The target is a cupin from Burkholderiales, a member of a family with a small β-barrel fold, and the sequence used may cover only one domain. The binder was an antibody Fv, numbered here sequentially along each chain.

Target: MDIEAFKRKLIADGYLEIVEKTIEPNHVIDLHSHPYDVRALVLAGSATIACSGEAPRVYQAGDILEVEAGREHTEHYGPDGYSFLVGRRHRG

Starting Fv: VH: EVQLVESGGGLVKPGGSLKLSCAASGFTFSKYVLSWVRQSPEKRLEWVAEVTALLGLTYYPDTLTGRFTISRDNAKNTLYLEMTSLRSEDTAMYYCASEKNGREYWGQGTLVTVSA VL: DIVMTQSPSSLAVSVGEKVTMSCRSSQSLLDDFDGNLDLAWFQQKPGQSPKMLIYWASKRASGVPDRFTGSGSGTDFTLTISSVQAEDLAVYYCKQTLLGVTFGGGTKLEIK

Here is the predicted structure of the unmutated complex.
């Protein structure tokens, strides 16, 4: 897991808005979607992400999360918070 | 108590270079996003640079890319701004700021004057 | 870039009066990653550096008196001072941090 390699791959795949983000412990985001593709590398903490039509999955440090544009999902962040490096890719 | 103390400002000729420092105390420096913001003589505030907490990613407004470099030294609790190719419009009070979970703290500023 | 527009540019009121001032953004400041509004208010008293009053549109920073209230959503935000005090003489700035960082032009509050 090489942070610079992950970042270069984001750029190569069109995820040009790259942000480091930290979420407070136990935060919850109800069902929603966004108009862009998201790819994130988890840096610390944990989150449970439930996309429509899929079973909930727990993401921890080292895991890669992807959620495509328009995909509805919920987010439940763990007791230690959650930090990630995330790229947004806008569709056409 | 949270403290941010900027230094390194002064008078410099156009085309010159200057390196600003910001010494921090009273908080866990490595956990905070750090930034530089400047205020013109007309009192307009302009973000200049940002460096993130975990990965040390740097961001700049398009107009300043290539001339200014932000860096942080977590071992010394110090933030830096290296400025090159200075112009008269860079004359401003330069503030150091720290941010975590939406809450921000600012220093008292250091004055940079670019004049022939 | 997100443009931040503040109004009015200045106003003068007497101690004890209620003051409202406006900040408008060129696009929504809702941050999809955490559900917060990435809008903050700062106070700059004469001769001092800016000090944060409000973050996430409506949360008061530590030590900020209850008379300061932030409100709004989407693109329209308001700072309200319920009963102005003499020490509130300052310029007030709004700031967005959703996409880059942009400040409004400020609202100068004077005390009659």

The site lay mostly on the target's β-strands. At the start, VH CDR-H2 surrounded target E20 and a hydrophobic patch of I3, L43 and L85, while VL CDR-L1 reached target K21, H27, Y36, R88 and their neighbours. All structures and binding outcomes here were predicted by computation, and none was measured.

## VL D34H

According to the structural model, VL D34H decreased binding, so the starting Fv remained the parent sequence. In CDR-L1, D34 had packed against target K21, formed a salt bridge with it and made a backbone hydrogen bond to target H27. The mutant could not be placed reliably, but losing an acid beside the lysine was a plausible cause.

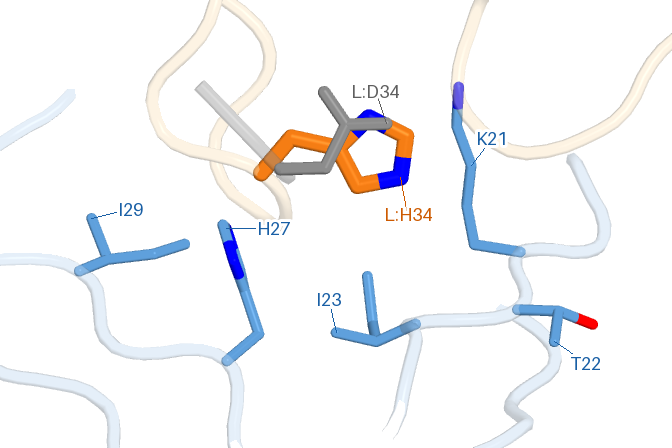
VL D34H near target K21, I23 and H27, with the old side chain gray, the new one orange and target residues blue. Throughout, dashed lines are the polar contacts of just the one model drawn; the discussion ignores those that don't recur across predictions.

## VH E104D

The binder with VH E104D was predicted to underperform the parent sequence by a wide margin, and the change was dropped. E104, in CDR-H3, had no consistent target contact, and the mutant had no dependable pose. Contacts did not explain the loss, though the shorter side chain may have disturbed the loop.

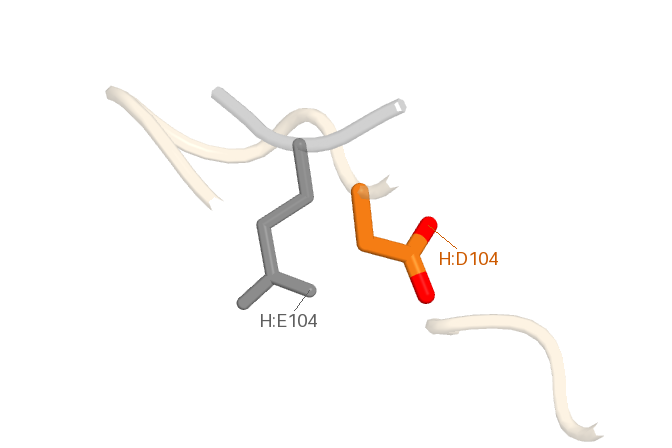
VH E104D, with no target residue close enough to draw.

## VL D32L

VL D32L was likely a major setback and was not kept. D32, in CDR-L1, had hydrogen-bonded to target Y36, which a leucine side chain cannot do. The model found no convincing placement for the mutant, so a mismatch between leucine and this polar spot remained an inference.

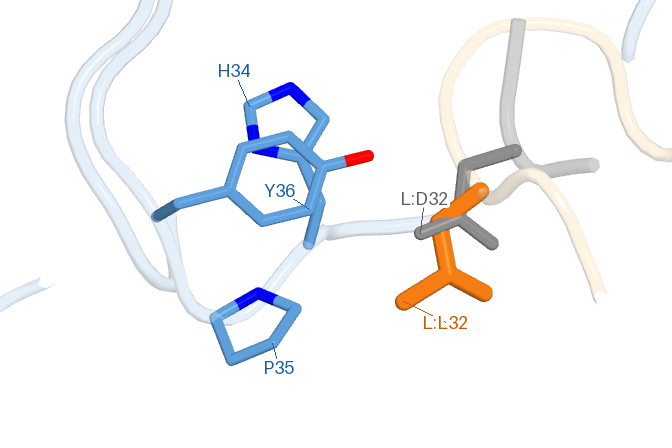
VL D32L near target H34, P35 and Y36.

## VL N36H

The VL N36H mutant's affinity was estimated to be higher than that of the parent sequence. N36, in CDR-L1, had no lasting hold on the target, whereas histidine packed against target E24 and hydrogen-bonded to it. This pairing of a donor with an acid apparently outweighed losing VH Y59's hydrogen bond to the target I18 backbone and VL F33's packing on target F84. The mutant became the parent sequence.

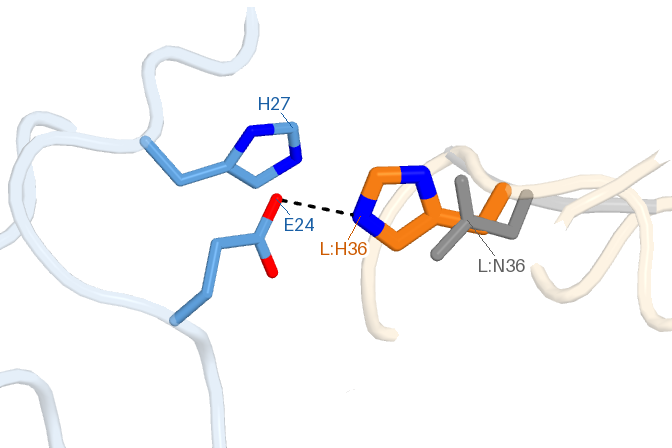
VL N36H near target E24 and H27.

## VL W56Q

With VL W56Q, binding was expected to weaken, and the change was set aside. In the parent sequence, this CDR-L2 tryptophan lay against target E24, but glutamine kept no regular contact. The broad indole ring probably supplied a packing surface that a smaller, flexible amide could not.

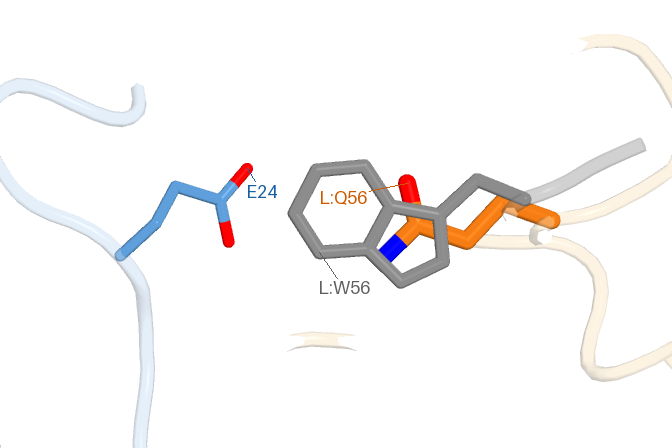
VL W56Q near target E24.

## VL D32E

Were the binder to take on VL D32E, the predicted result would be little change in binding, so the parent sequence stayed. D32 by now had a salt bridge to target R88 alongside its hydrogen bond to Y36. Glutamate exchanged these for packing on target H34 and P35. VH Y59 regained its bond to I18, and VL F33 left target R88 for V38 and F84. The gains and losses seemed to balance.

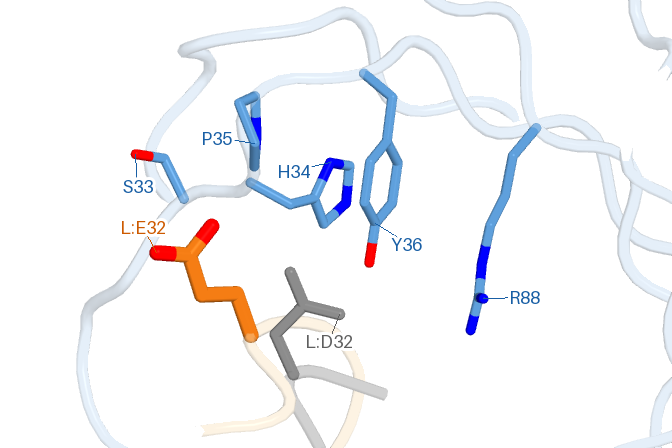
VL D32E near target H34, P35, Y36 and R88.

## VL D32A

In the structural model, VL D32A reduced binding, and it was discarded. Alanine packed on target H34 and Y36 and made a backbone hydrogen bond to target H32, but lacked aspartate's polar links to Y36 and R88. VL D31 picked up a salt bridge to R88, among other gains, while VL F33 and VL H36 lost packing on target K21 and E24, respectively. Together, the mutants at VL 32 suggested that an acid suited this position better than a nonpolar residue.

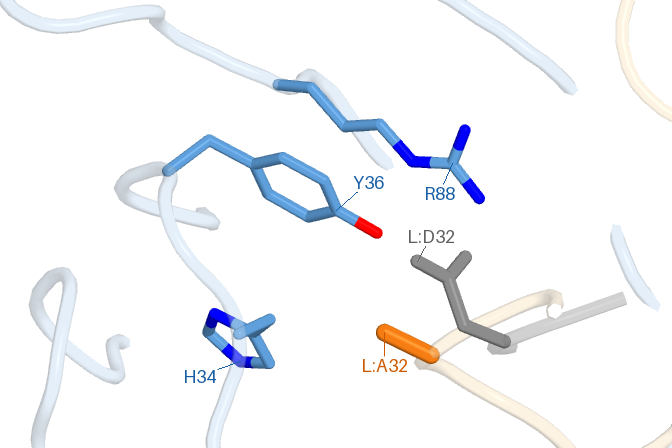
VL D32A near target H34, Y36 and R88.

## VL F33Y/H36E

The binder with VL F33Y/H36E was predicted to fall short of the parent sequence, and neither change was kept. Tyrosine retained F33's packing on target V19, K21, V86 and R88, added F84 and hydrogen-bonded to R88. Glutamate, however, replaced H36's hydrogen bond and packing with a negative charge close to target E24. Repulsion was a reasonable explanation, although neither change was tested alone.

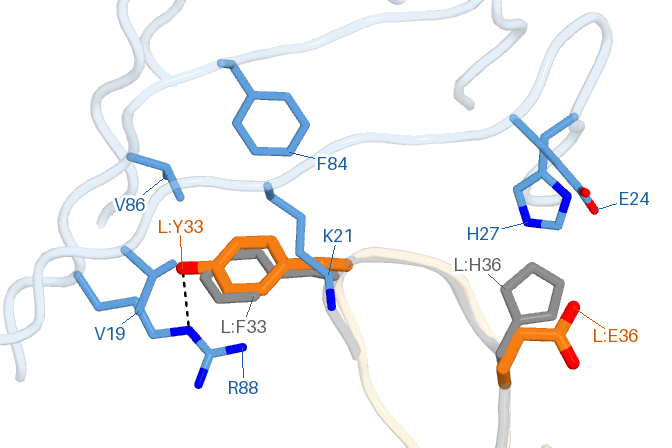
VL F33Y/H36E near target V19, K21, E24, F84, V86 and R88.

## VH L55P

VH L55P was likely a severe setback and went no further. L55, in CDR-H2, had packed against target I3, E20, L43 and L85, with a backbone hydrogen bond to E20. No trustworthy pose emerged for the mutant. Proline lacks a backbone NH and has less reach than leucine, so it may have compromised both roles.

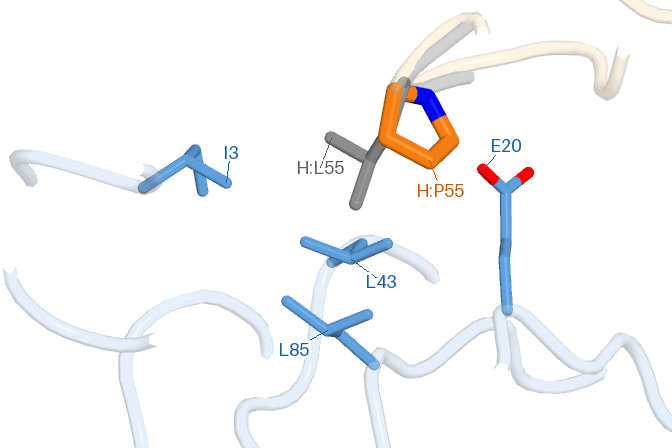
VH L55P laid onto the parent sequence's pose, near target I3, E20, L43 and L85.

## VH L55F/L57I

The VH L55F/L57I mutant's affinity was estimated to be far below that of the parent sequence, which was retained. Phenylalanine kept the same partners as L55, including the backbone bond to E20. Nearby in CDR-H2, L57 had only grazed target K7, E20 and L85, and isoleucine grazed K7 and L85. Such similar contacts did not account for the drop, and neither change could be singled out.

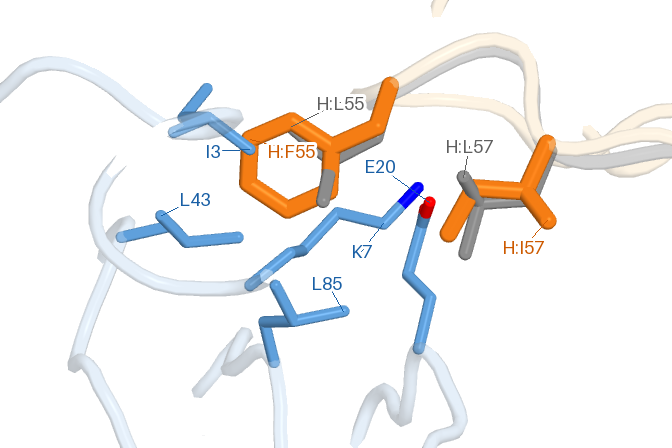
VH L55F/L57I near target I3, K7, E20, L43 and L85.

## VH T52Y/VL D34M

With VH T52Y/VL D34M, binding was expected to weaken sharply, and the pair was dropped. T52, in CDR-H2, had packed on target E20 and hydrogen-bonded to it, while D34 had held target K21 and H27. The mutant's pose was too uncertain to read. Tyrosine may have crowded E20, and methionine could not form a salt bridge with K21, but their effects were not separated.

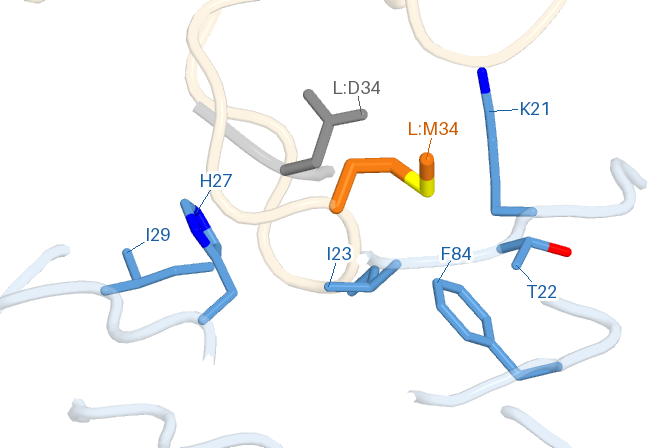
VL D34M near target K21, I23, H27 and F84.

## VL F33E

Were the binder to take on VL F33E, the predicted result would be improved binding. F33, in CDR-L1, had packed on target V19, K21, V86 and R88. Glutamate formed salt bridges with K21 and R88, packed on Y36 and R88, and took over hydrogen bonding to Y36 from VL D32. VL D32 gained packing on target H34, VL D34 did so on K21, and VH Y59 recovered its bond to I18. Pairing with the basic side chains appeared more valuable than covering them with a ring. This mutant became the parent sequence.

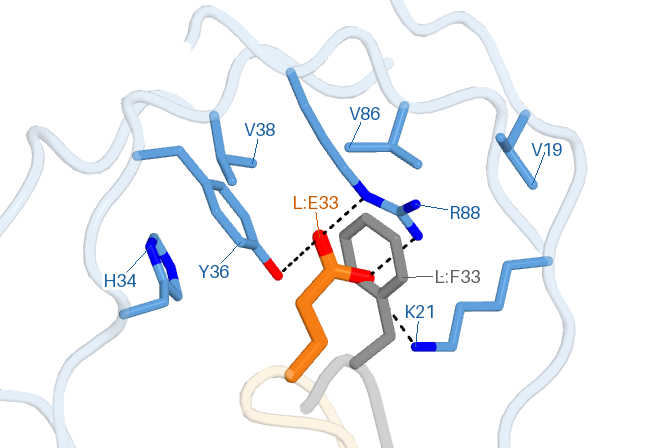
VL F33E near target V19, K21, Y36, V86 and R88.

## VL E33K

According to the structural model, VL E33K greatly decreased binding, so glutamate stayed. Lysine packed on target V19, K21 and R88, but lost the salt bridges and the Y36 hydrogen bond and brought a positive charge close to R88. VL D32 resumed its links to Y36 and R88, evidently without making up the loss. The predicted order of glutamate, then phenylalanine, then lysine pointed to charge as the deciding property.

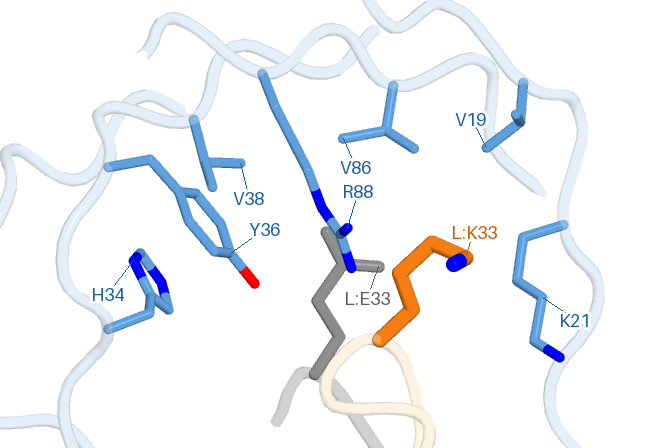
VL E33K near target V19, K21, Y36 and R88.

## VH A53P/N101Y

The binder with VH A53P/N101Y was predicted to outbind the parent sequence, and both changes were carried forward. In CDR-H3, N101 had packed only on target E24, whereas tyrosine lay along T22, I23, E24 and P25. In CDR-H2, proline gave up A53's backbone hydrogen bond to target E20 and merely brushed it, while VH L54 gained packing there. The ring's wider coverage offered a plausible explanation, but no mutant isolated either change.

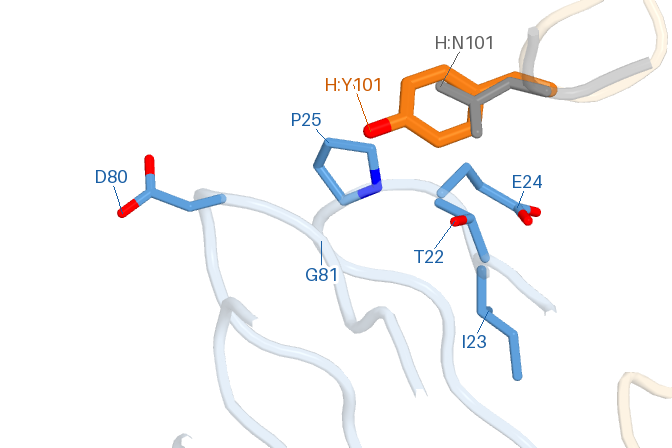
VH N101Y near target T22, I23, E24 and P25.

## VH K100R

VH K100R was likely a wash and was not adopted. K100, in CDR-H3, had no persistent target contact, and arginine only just reached target T22. Exchanging basic residues at the rim of the interface seemed to matter little.

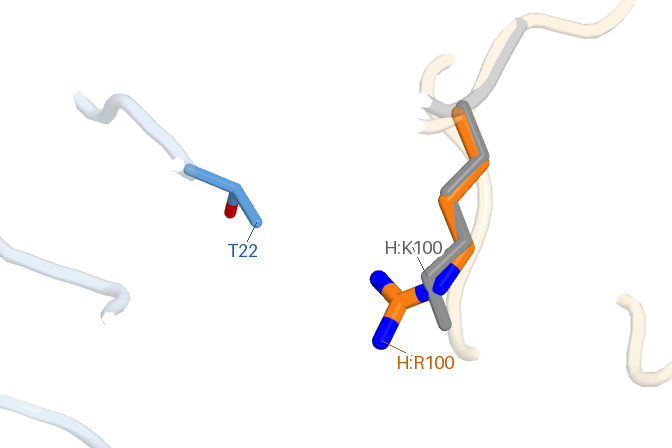
VH K100R near target T22.

## VL G35V/T97S

The VL G35V/T97S mutant's affinity was estimated to be close to that of the parent sequence, which stayed in place. G35, in CDR-L1, had skimmed target I29. Valine packed on I29 and H32, and VL D32 gained packing on target Y36. Neither threonine nor serine at position 97, in CDR-L3, engaged the target consistently.

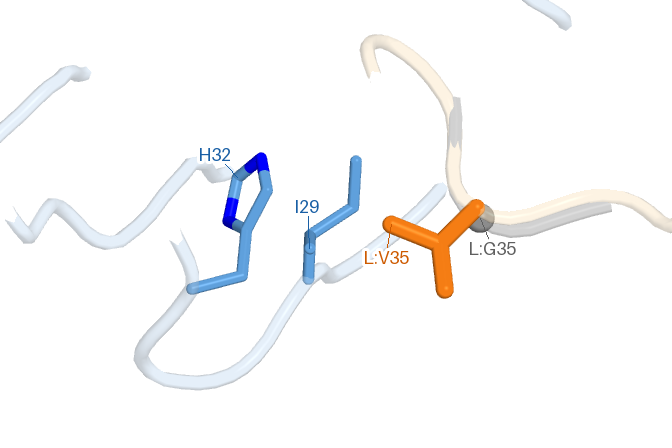
VL G35V near target I29 and H32.

## VL G35V

With VL G35V alone, binding was expected to persist about unchanged, and glycine was kept. Valine again added packing on target I29 and H32, as did VL D32 on Y36. The extra contact brought no clear predicted benefit, and the matching outcomes suggested that T97S had not been masking one.

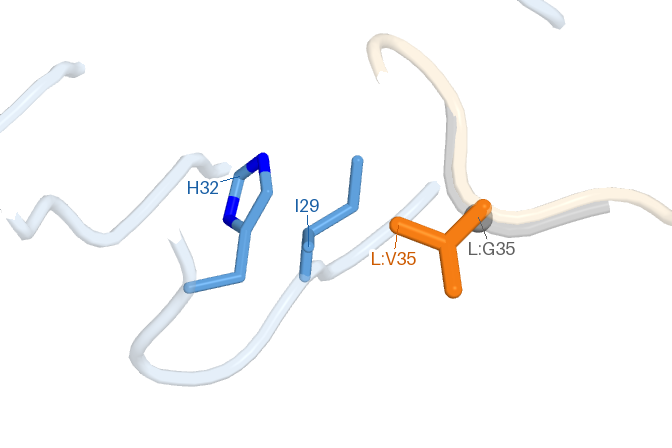
VL G35V as a single change, near target I29 and H32.

## The resulting design

The best design carried VH A53P/N101Y and VL F33E/N36H. It was predicted to bind far better than the starting Fv, with a confidently modelled interface.

Final Fv: VH: EVQLVESGGGLVKPGGSLKLSCAASGFTFSKYVLSWVRQSPEKRLEWVAEVTPLLGLTYYPDTLTGRFTISRDNAKNTLYLEMTSLRSEDTAMYYCASEKYGREYWGQGTLVTVSA VL: DIVMTQSPSSLAVSVGEKVTMSCRSSQSLLDDEDGHLDLAWFQQKPGQSPKMLIYWASKRASGVPDRFTGSGSGTDFTLTISSVQAEDLAVYYCKQTLLGVTFGGGTKLEIK

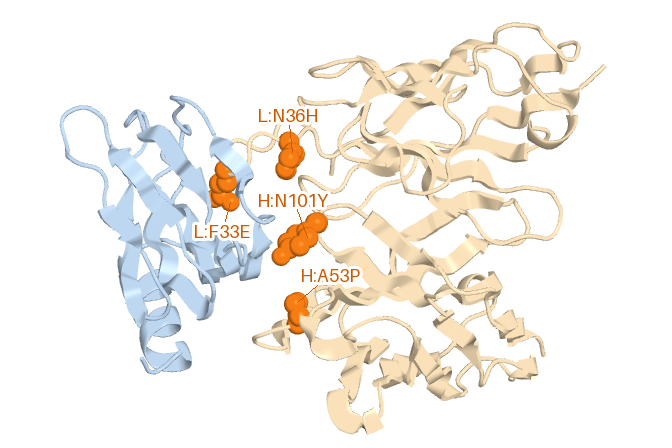
The whole final complex, with the target pale blue, the binder pale orange and side chains that differ from the start as orange spheres.

## What the predictions favored

The predictions favored an acidic CDR-L1 facing target K21 and R88. VL D31 and D34 paired with K21, and VL E33 bridged K21 and R88 while hydrogen-bonding to Y36. An acid was also preferred at VL 32. Around target E24, the favored design used rings: VL H36 for hydrogen bonding and packing, VL W56 for packing, and VH Y101, introduced together with VH P53, along T22 to P25.

CDR-H2 held the other end of the site. VH T52 and the backbones of VH L54 and L55 hydrogen-bonded to target E20, the leucines covered the hydrophobic patch, and VH Y59 bonded to the target I18 backbone.

The predictions argued against lysine at VL 33, leucine or alanine at VL 32, losing the acid at VL 34, glutamine at VL 56, proline at VH 55 and shortening VH E104. An acid at VL 36 and bulkier rings at VH 52 or 55 also looked risky, though each was seen only alongside another change. Larger side chains at VL 35 and VH 100 made little predicted difference.